# Minibinder mutations against a bacterial Rieske domain

The target was a bacterial Rieske 2Fe-2S domain-containing protein.

Target sequence: MADDGFVTVARLDDIPAGSVTSVQAGEEEIALAHCDGGFYAVQGHCLHLQGPLGEGHLEGCVLTCPWHGWQYDVRTGKNEFDLAIQLRTYDVQVENGEVRVRVSAGSG

Starting binder sequence: QFFLDSGKLSEEEFEEFLERYAAKQYKGFKKWLYKKLKKEGLSDEEIKEEIEEILEEMKEDLIEQFERILNR

Modelled complex:
Amino acid sequence: MADDGFVTVARLDDIPAGSVTSVQAGEEEIALAHCDGGFYAVQGHCLHLQGPLGEGHLEGCVLTCPWHGWQYDVRTGKNEFDLAIQLRTYDVQVENGEVRVRVSAGSG
Amino acid sequence: QFFLDSGKLSEEEFEEFLERYAAKQYKGFKKWLYKKLKKEGLSDEEIKEEIEEILEEMKEDLIEQFERILNR
């Protein structure tokens, strides 16, 4: 299938169930989480003070920033305490043992 | 829905709420953070101090987030 904005960011085997890691997609740093039988990608920096979300703690699909403990559901990007706060999320595709993430092509 | 519909809580009641919320929501995170800092070579006392600082900043942040919710 033609690649329409997806880039490979990790191998499937590098991200076991229950884990999260930082990955790069072009210029974007992304927190990539494996939970709930799927992969979810959110912006890599916390909306609080830019803490590195991919280095945080994943419990279920709830990601806790390692700096000041803000928590997000990676499936929606929403903050667990204040639902009006929401991370940018990215489409994820798994093909041929690779995890691929779609970033915007630029301004629309 | 917001946790709190009314601003009728005393400061003391609100602090108790935050303590219970944090105890529930951050139990796993505190355990994980302890292990992480231990691997980085910190002593148990250094880890306790670091975790207490982080928890204090988290409480301040939760208070600010809560105030923003009430003032929307």

All structures and binding outcomes here are computer predictions rather than measurements.

## The aromatic contacts of both helices

The first variant combined F29M and L62F, and its predicted affinity was far lower than the starting design's. Binder Phe29, in helix 1, had packed against target His57, Thr64 and Gly69, while Leu62, in helix 2, had rested on target Phe81. The variant could not be placed reliably, so its contacts were unknown.

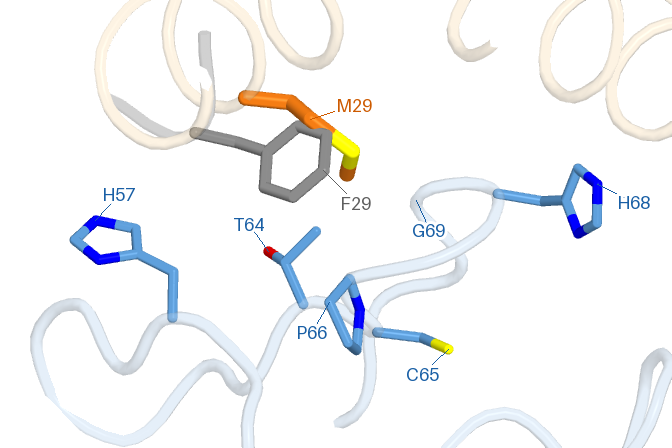
F29M near target His57, Thr64 and Gly69, overlaid on the earlier pose, with the old side chain gray, the new one orange and target residues blue. These views use one predicted model apiece and draw its polar contacts as dashes; the text follows the consensus of the predictions, so the two can differ.

Y21M, Q25R, F29D and Q65M together also lowered predicted affinity sharply. Binder Tyr21 and Gln65 had touched target Phe81, and Gln25 had hydrogen-bonded to target Gln71. No dependable pose emerged. Burying a charged aspartate in place of Phe29 could be costly, but any of these mutations might have contributed.

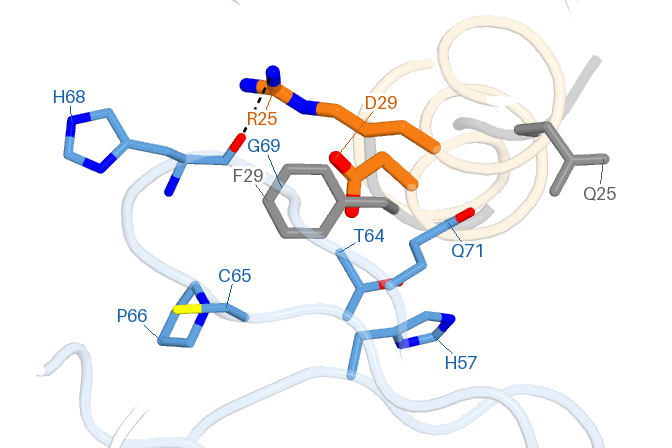
Q25R and F29D near target His57, Thr64 and Gln71.

With D61L and L62G, predicted affinity again fell far below the start, and the binding mode was uncertain. Leucine could not keep binder Asp61's hydrogen bond to target His48. Glycine offered no side chain to target Phe81 and tends to destabilize helices.

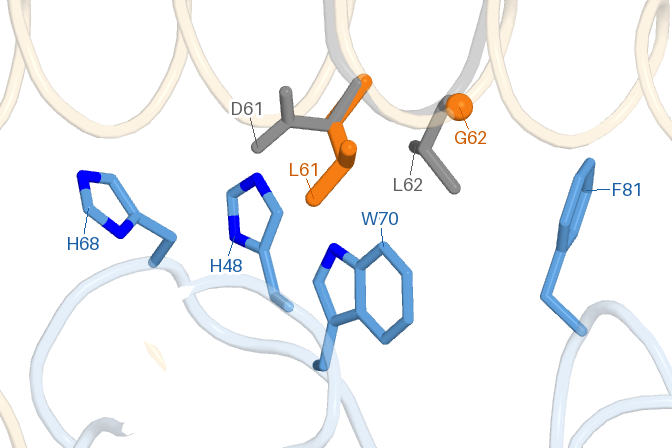
D61L and L62G near target His48 and Phe81, overlaid on the earlier pose.

A large predicted loss followed F29Y, W32S, L62F and I69S. Binder Trp32 had covered target Gly56, His57 and Pro66, and Ile69 had lain against target Asp82. Serines would remove much of that packing surface, though no trustworthy pose was available to confirm this.

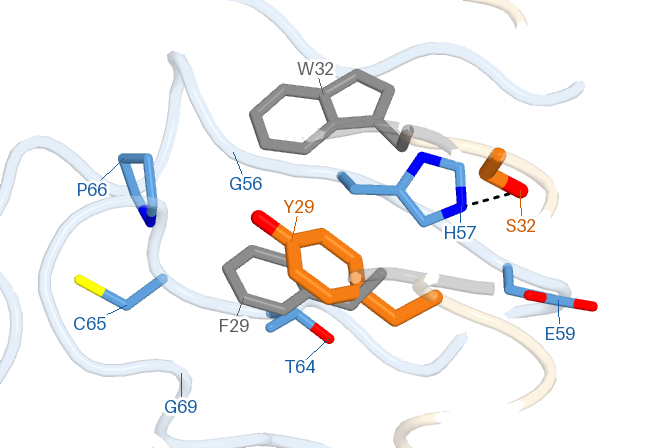
F29Y and W32S near target Gly56, His57 and Pro66.

Q25M, G28R, L62T and F66Y gave much lower predicted affinity, with no settled pose. Methionine lacked the amide that binder Gln25 had offered target Gln71, and arginine added bulk where Gly28 had skimmed target His57 and Glu59. Positions 62 and 66, both against target Phe81, became more polar.

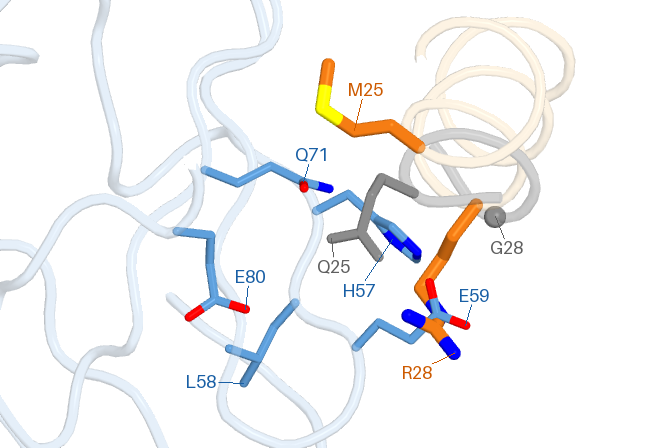
G28R and Q25M near target His57, Glu59 and Gln71, overlaid on the earlier pose.

For F29L, M58L, L62F and Q65W, predicted affinity was also far lower. Binder Met58 had packed on target His68 and Gly69, and Gln65 on target Trp70 and Phe81. The replacements were all hydrophobic, yet the pose was unresolved, suggesting that shape mattered as well. The starting design remained the current lead.

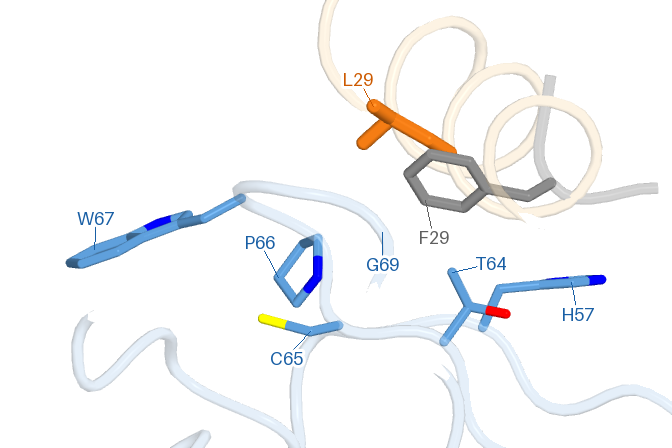
F29L near target His57, Thr64 and Pro66.

## Around target His68 and Trp70

E57I and D61S, both in helix 2, raised predicted affinity greatly, and this variant became the current lead. Binder Ile57 packed on target His68 as glutamate had, but with a nonpolar side chain. Ser61 exchanged aspartate's hydrogen bond to target His48 for one to Trp70 and also touched His68. The backbone of binder Gly28 gained a hydrogen bond to target His57. Shedding negative charge may have suited this acidic target, though the mutations were not tested separately.

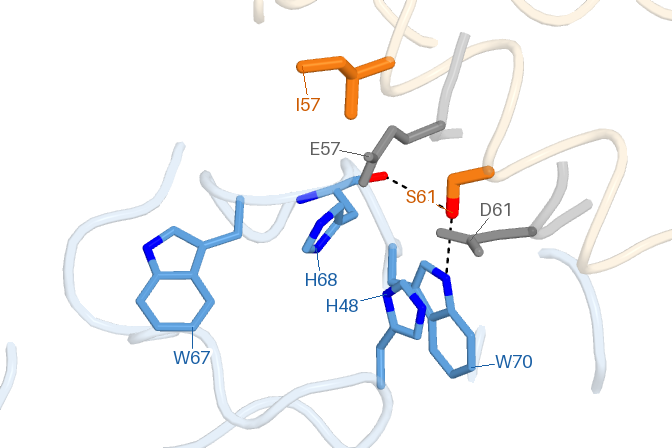
D61S and E57I near target His48, His68 and Trp70.

Pairing F29M with R68H made predicted affinity much lower than the current lead's. Binder Met29 still reached target His57 and Thr64 but lost Pro66, and Gly28's hydrogen bond disappeared. Binder Arg68 had only grazed target His48 and Trp70, and histidine made no lasting contact. A flexible methionine may have filled the site less well than a flat ring.

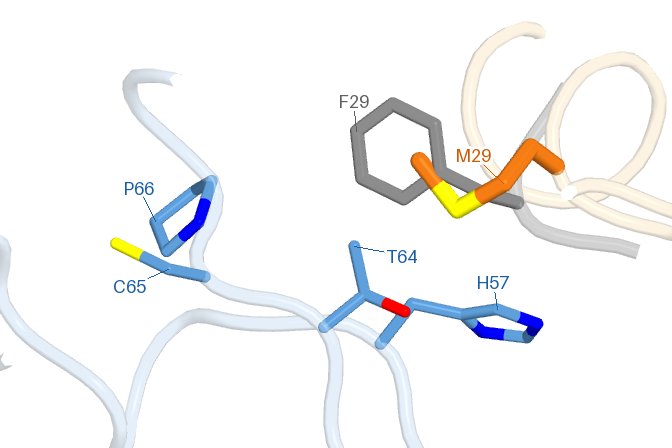
F29M near target His57, Thr64 and Pro66.

Predicted affinity rose with Q1S and M58V, and both were carried forward. Binder position 1, in the terminal loop, made no consistent target contact before or after. Val58 only brushed target His68 and Gly69, where methionine had packed, so the contacts did not explain the gain.

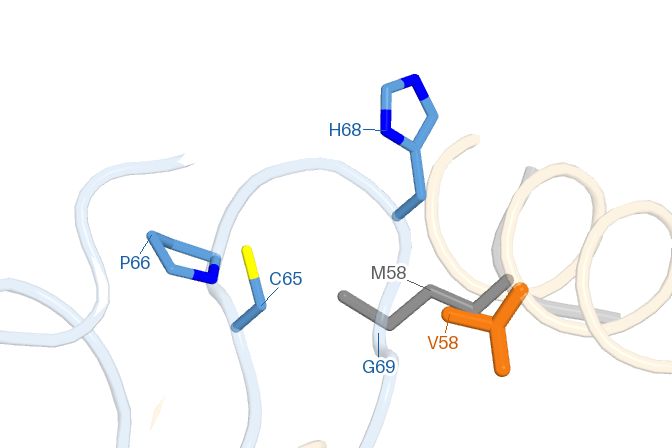
M58V near target His68 and Gly69.

## Target Phe81 and the neighboring strands

L62Y with Q65M lowered predicted affinity and was not kept. Binder Tyr62 stayed on target Phe81. Met65 kept target Trp70 and Phe81 and reached Asp82 and Ile85, but lost glutamine's hydrogen bond to Asn79. Despite some added packing nearby, binder Ser61 and Glu64 lost hydrogen bonds to the target's His68 backbone and His48, respectively, and Ile69 left Phe81.

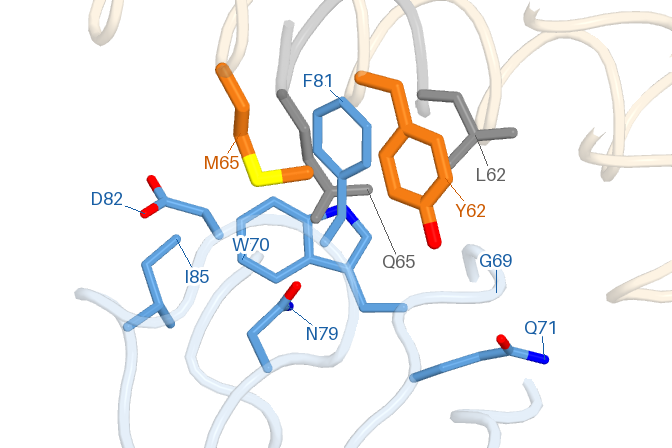
Q65M and L62Y near target Trp70, Asn79 and Phe81.

The variant carrying Q25I, G28A, E64Y and R72F had far lower predicted affinity and no credible pose. It removed binder side chains that had hydrogen-bonded to target Gln71 and His48, along with Arg72, in the final loop, which had formed a salt bridge with target Asp82.

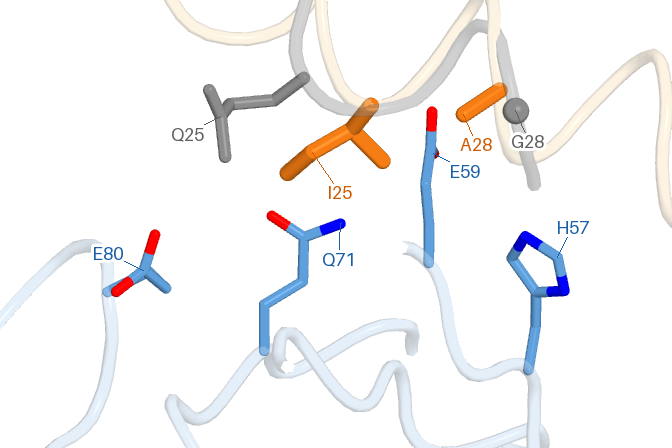
Q25I and G28A near target His57, Glu59 and Gln71, overlaid on the earlier pose.

F29N and I57S likewise brought a steep drop in predicted affinity and left the pose undetermined. Small polar groups replaced the binder's ring against target His57 and Thr64 and its isoleucine against target His68, probably sacrificing packing on both helices.

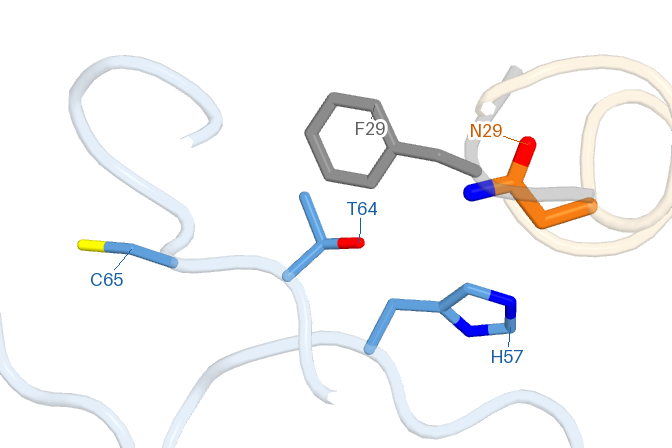
F29N near target His57 and Thr64, overlaid on the earlier pose.

Q25R, I54R, I63F and Q65M gave higher predicted affinity, making this variant the current lead. Binder Arg25 kept a hydrogen bond to target Gln71, formed a salt bridge with Glu80 and packed on Phe81. Arg54, in helix 2, reached the backbone of target Trp67, where isoleucine had made no stable contact. Position 63 stayed off the target. Met65 packed on target Trp70 and Phe81 without the bond to Asn79, and binder Glu64 lost its bond to target His48. The arginines plausibly offset these losses, although neither was tested alone.

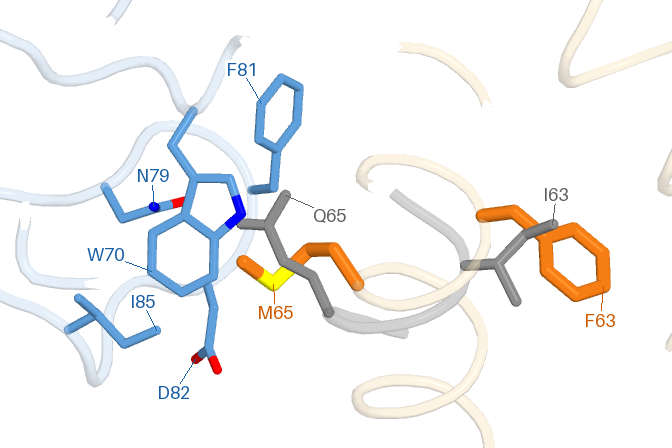
Q65M and I63F, with target Trp70, Asn79 and Phe81.

Predicted affinity was far lower after R25L, G28Q, I69F and R72D. Binder Leu25 packed on target Gly69 and Gln71, and Gln28 bonded to Gln71 instead of His57. The salt bridges to target Glu80 and Asp82 vanished, and Phe69 and Asp72 made no persistent contact. Binder Phe17, Tyr21 and Trp32 gained contacts, but Tyr26 lost its hold on target Thr64 and Gly69, suggesting that helix 1 had shifted.

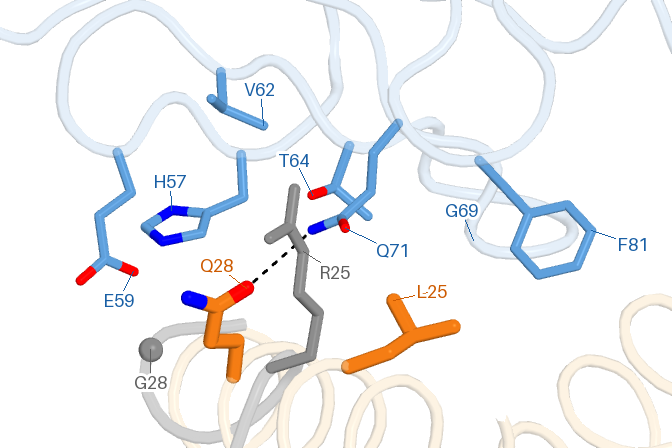
R25L and G28Q near target His57, Glu59 and Gln71.

## The binder's N-terminus and the target's Phe81 loop

Combining F2Y and L62Y reduced predicted affinity. Binder position 2 remained off the target, and Tyr62 still packed on target Phe81. Among other rearrangements, binder Phe29 lost target Pro66, and Arg54 moved its hydrogen bond from the Trp67 backbone to that of Pro66. The larger tyrosine may have nudged the interface.

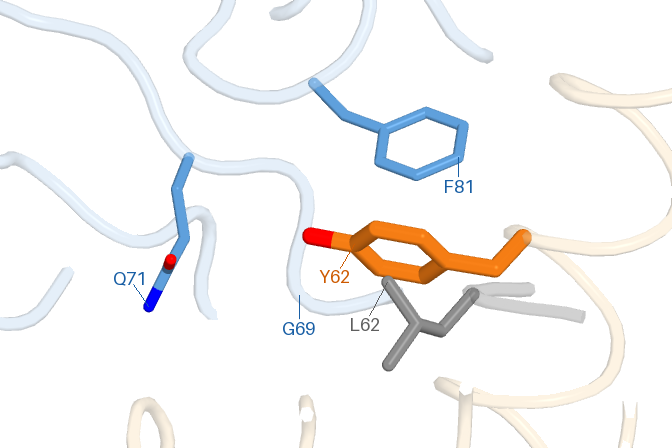
L62Y near target Gly69, Gln71 and Phe81.

F2Y and F3Y left predicted affinity essentially unchanged, and the current lead stood. Neither binder loop position held a target contact, before or after. This pointed to L62Y as the likelier cause of the preceding loss.

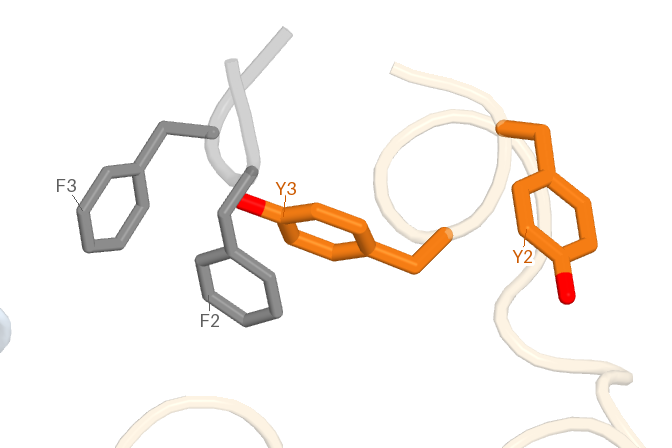
F3Y and F2Y, with the old binder overlaid on the new pose and no target residue close enough to draw.

R25I and M65R produced much lower predicted affinity, without a reliable pose. Isoleucine could not reproduce binder Arg25's polar bonds to target Gln71 and Glu80, and Arg65 put a charge where methionine had lain on target Trp70 and Phe81.

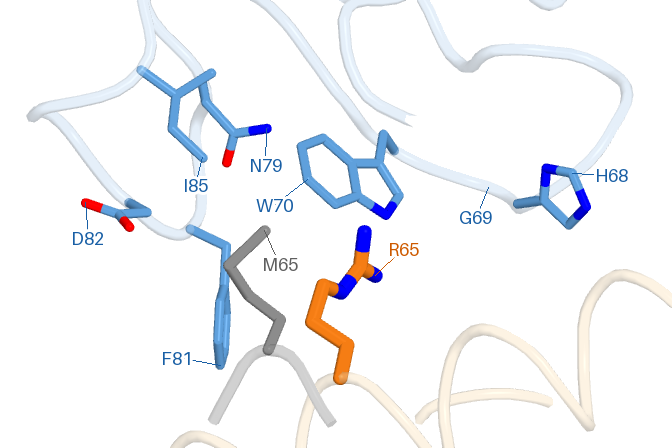
M65R near target Trp70 and Phe81.

With R25S and V58L, predicted affinity was lower. Binder Ser25 bonded to target Gln71 only through the backbone, losing the Glu80 salt bridge and Phe81 packing. Leu58 packed on target His68 and Gly69, as valine did in the current lead, and binder Arg54 gained a bond to the target's Pro66 backbone. Shortening residue 25 seemed the likelier cost.

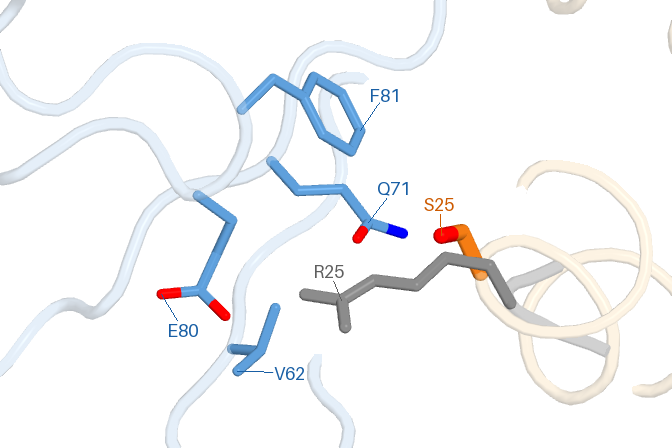
R25S near target Gln71, Glu80 and Phe81.

## The whole interface

The best design carried Q1S, Q25R, I54R, E57I, M58V, D61S, I63F and Q65M. Its predicted affinity was far higher than the start's, and its interface was modelled with confidence.

Final binder sequence: SFFLDSGKLSEEEFEEFLERYAAKRYKGFKKWLYKKLKKEGLSDEEIKEEIEERLEIVKESLFEMFERILNR

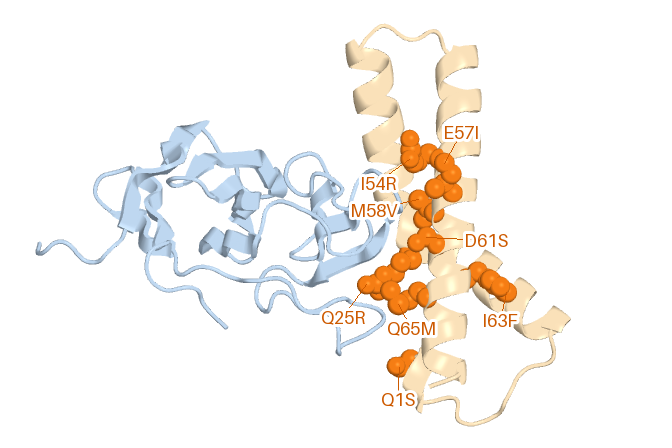
The final complex, with the target pale blue, the binder pale orange and mutated side chains as orange spheres.

On helix 1, the predictions favored keeping aromatic Tyr26, Phe29 and Trp32 over the target surface spanning Gly56, His57, Thr64, Pro66 and Gly69, with a compact Gly28 beside His57. At binder position 25 they favored arginine, long enough to engage target Gln71, Glu80 and Phe81 together.

On helix 2, they favored nonpolar Ile57 and Val58 against target His68 and a small, polar Ser61 bonding to target Trp70. Binder Leu62, Met65 and Phe66 joined Tyr21 in hydrophobic packing around target Phe81. At the edges, binder Arg54 bonded to the target's Trp67 backbone, while Ile69 and Arg72 met target Asp82.

The predictions argued against replacing binder Phe29 or Leu62, putting short or nonpolar side chains at 25, enlarging Gly28, or removing the charge at 72. Because every variant carried several mutations, these preferences were inferences from combinations.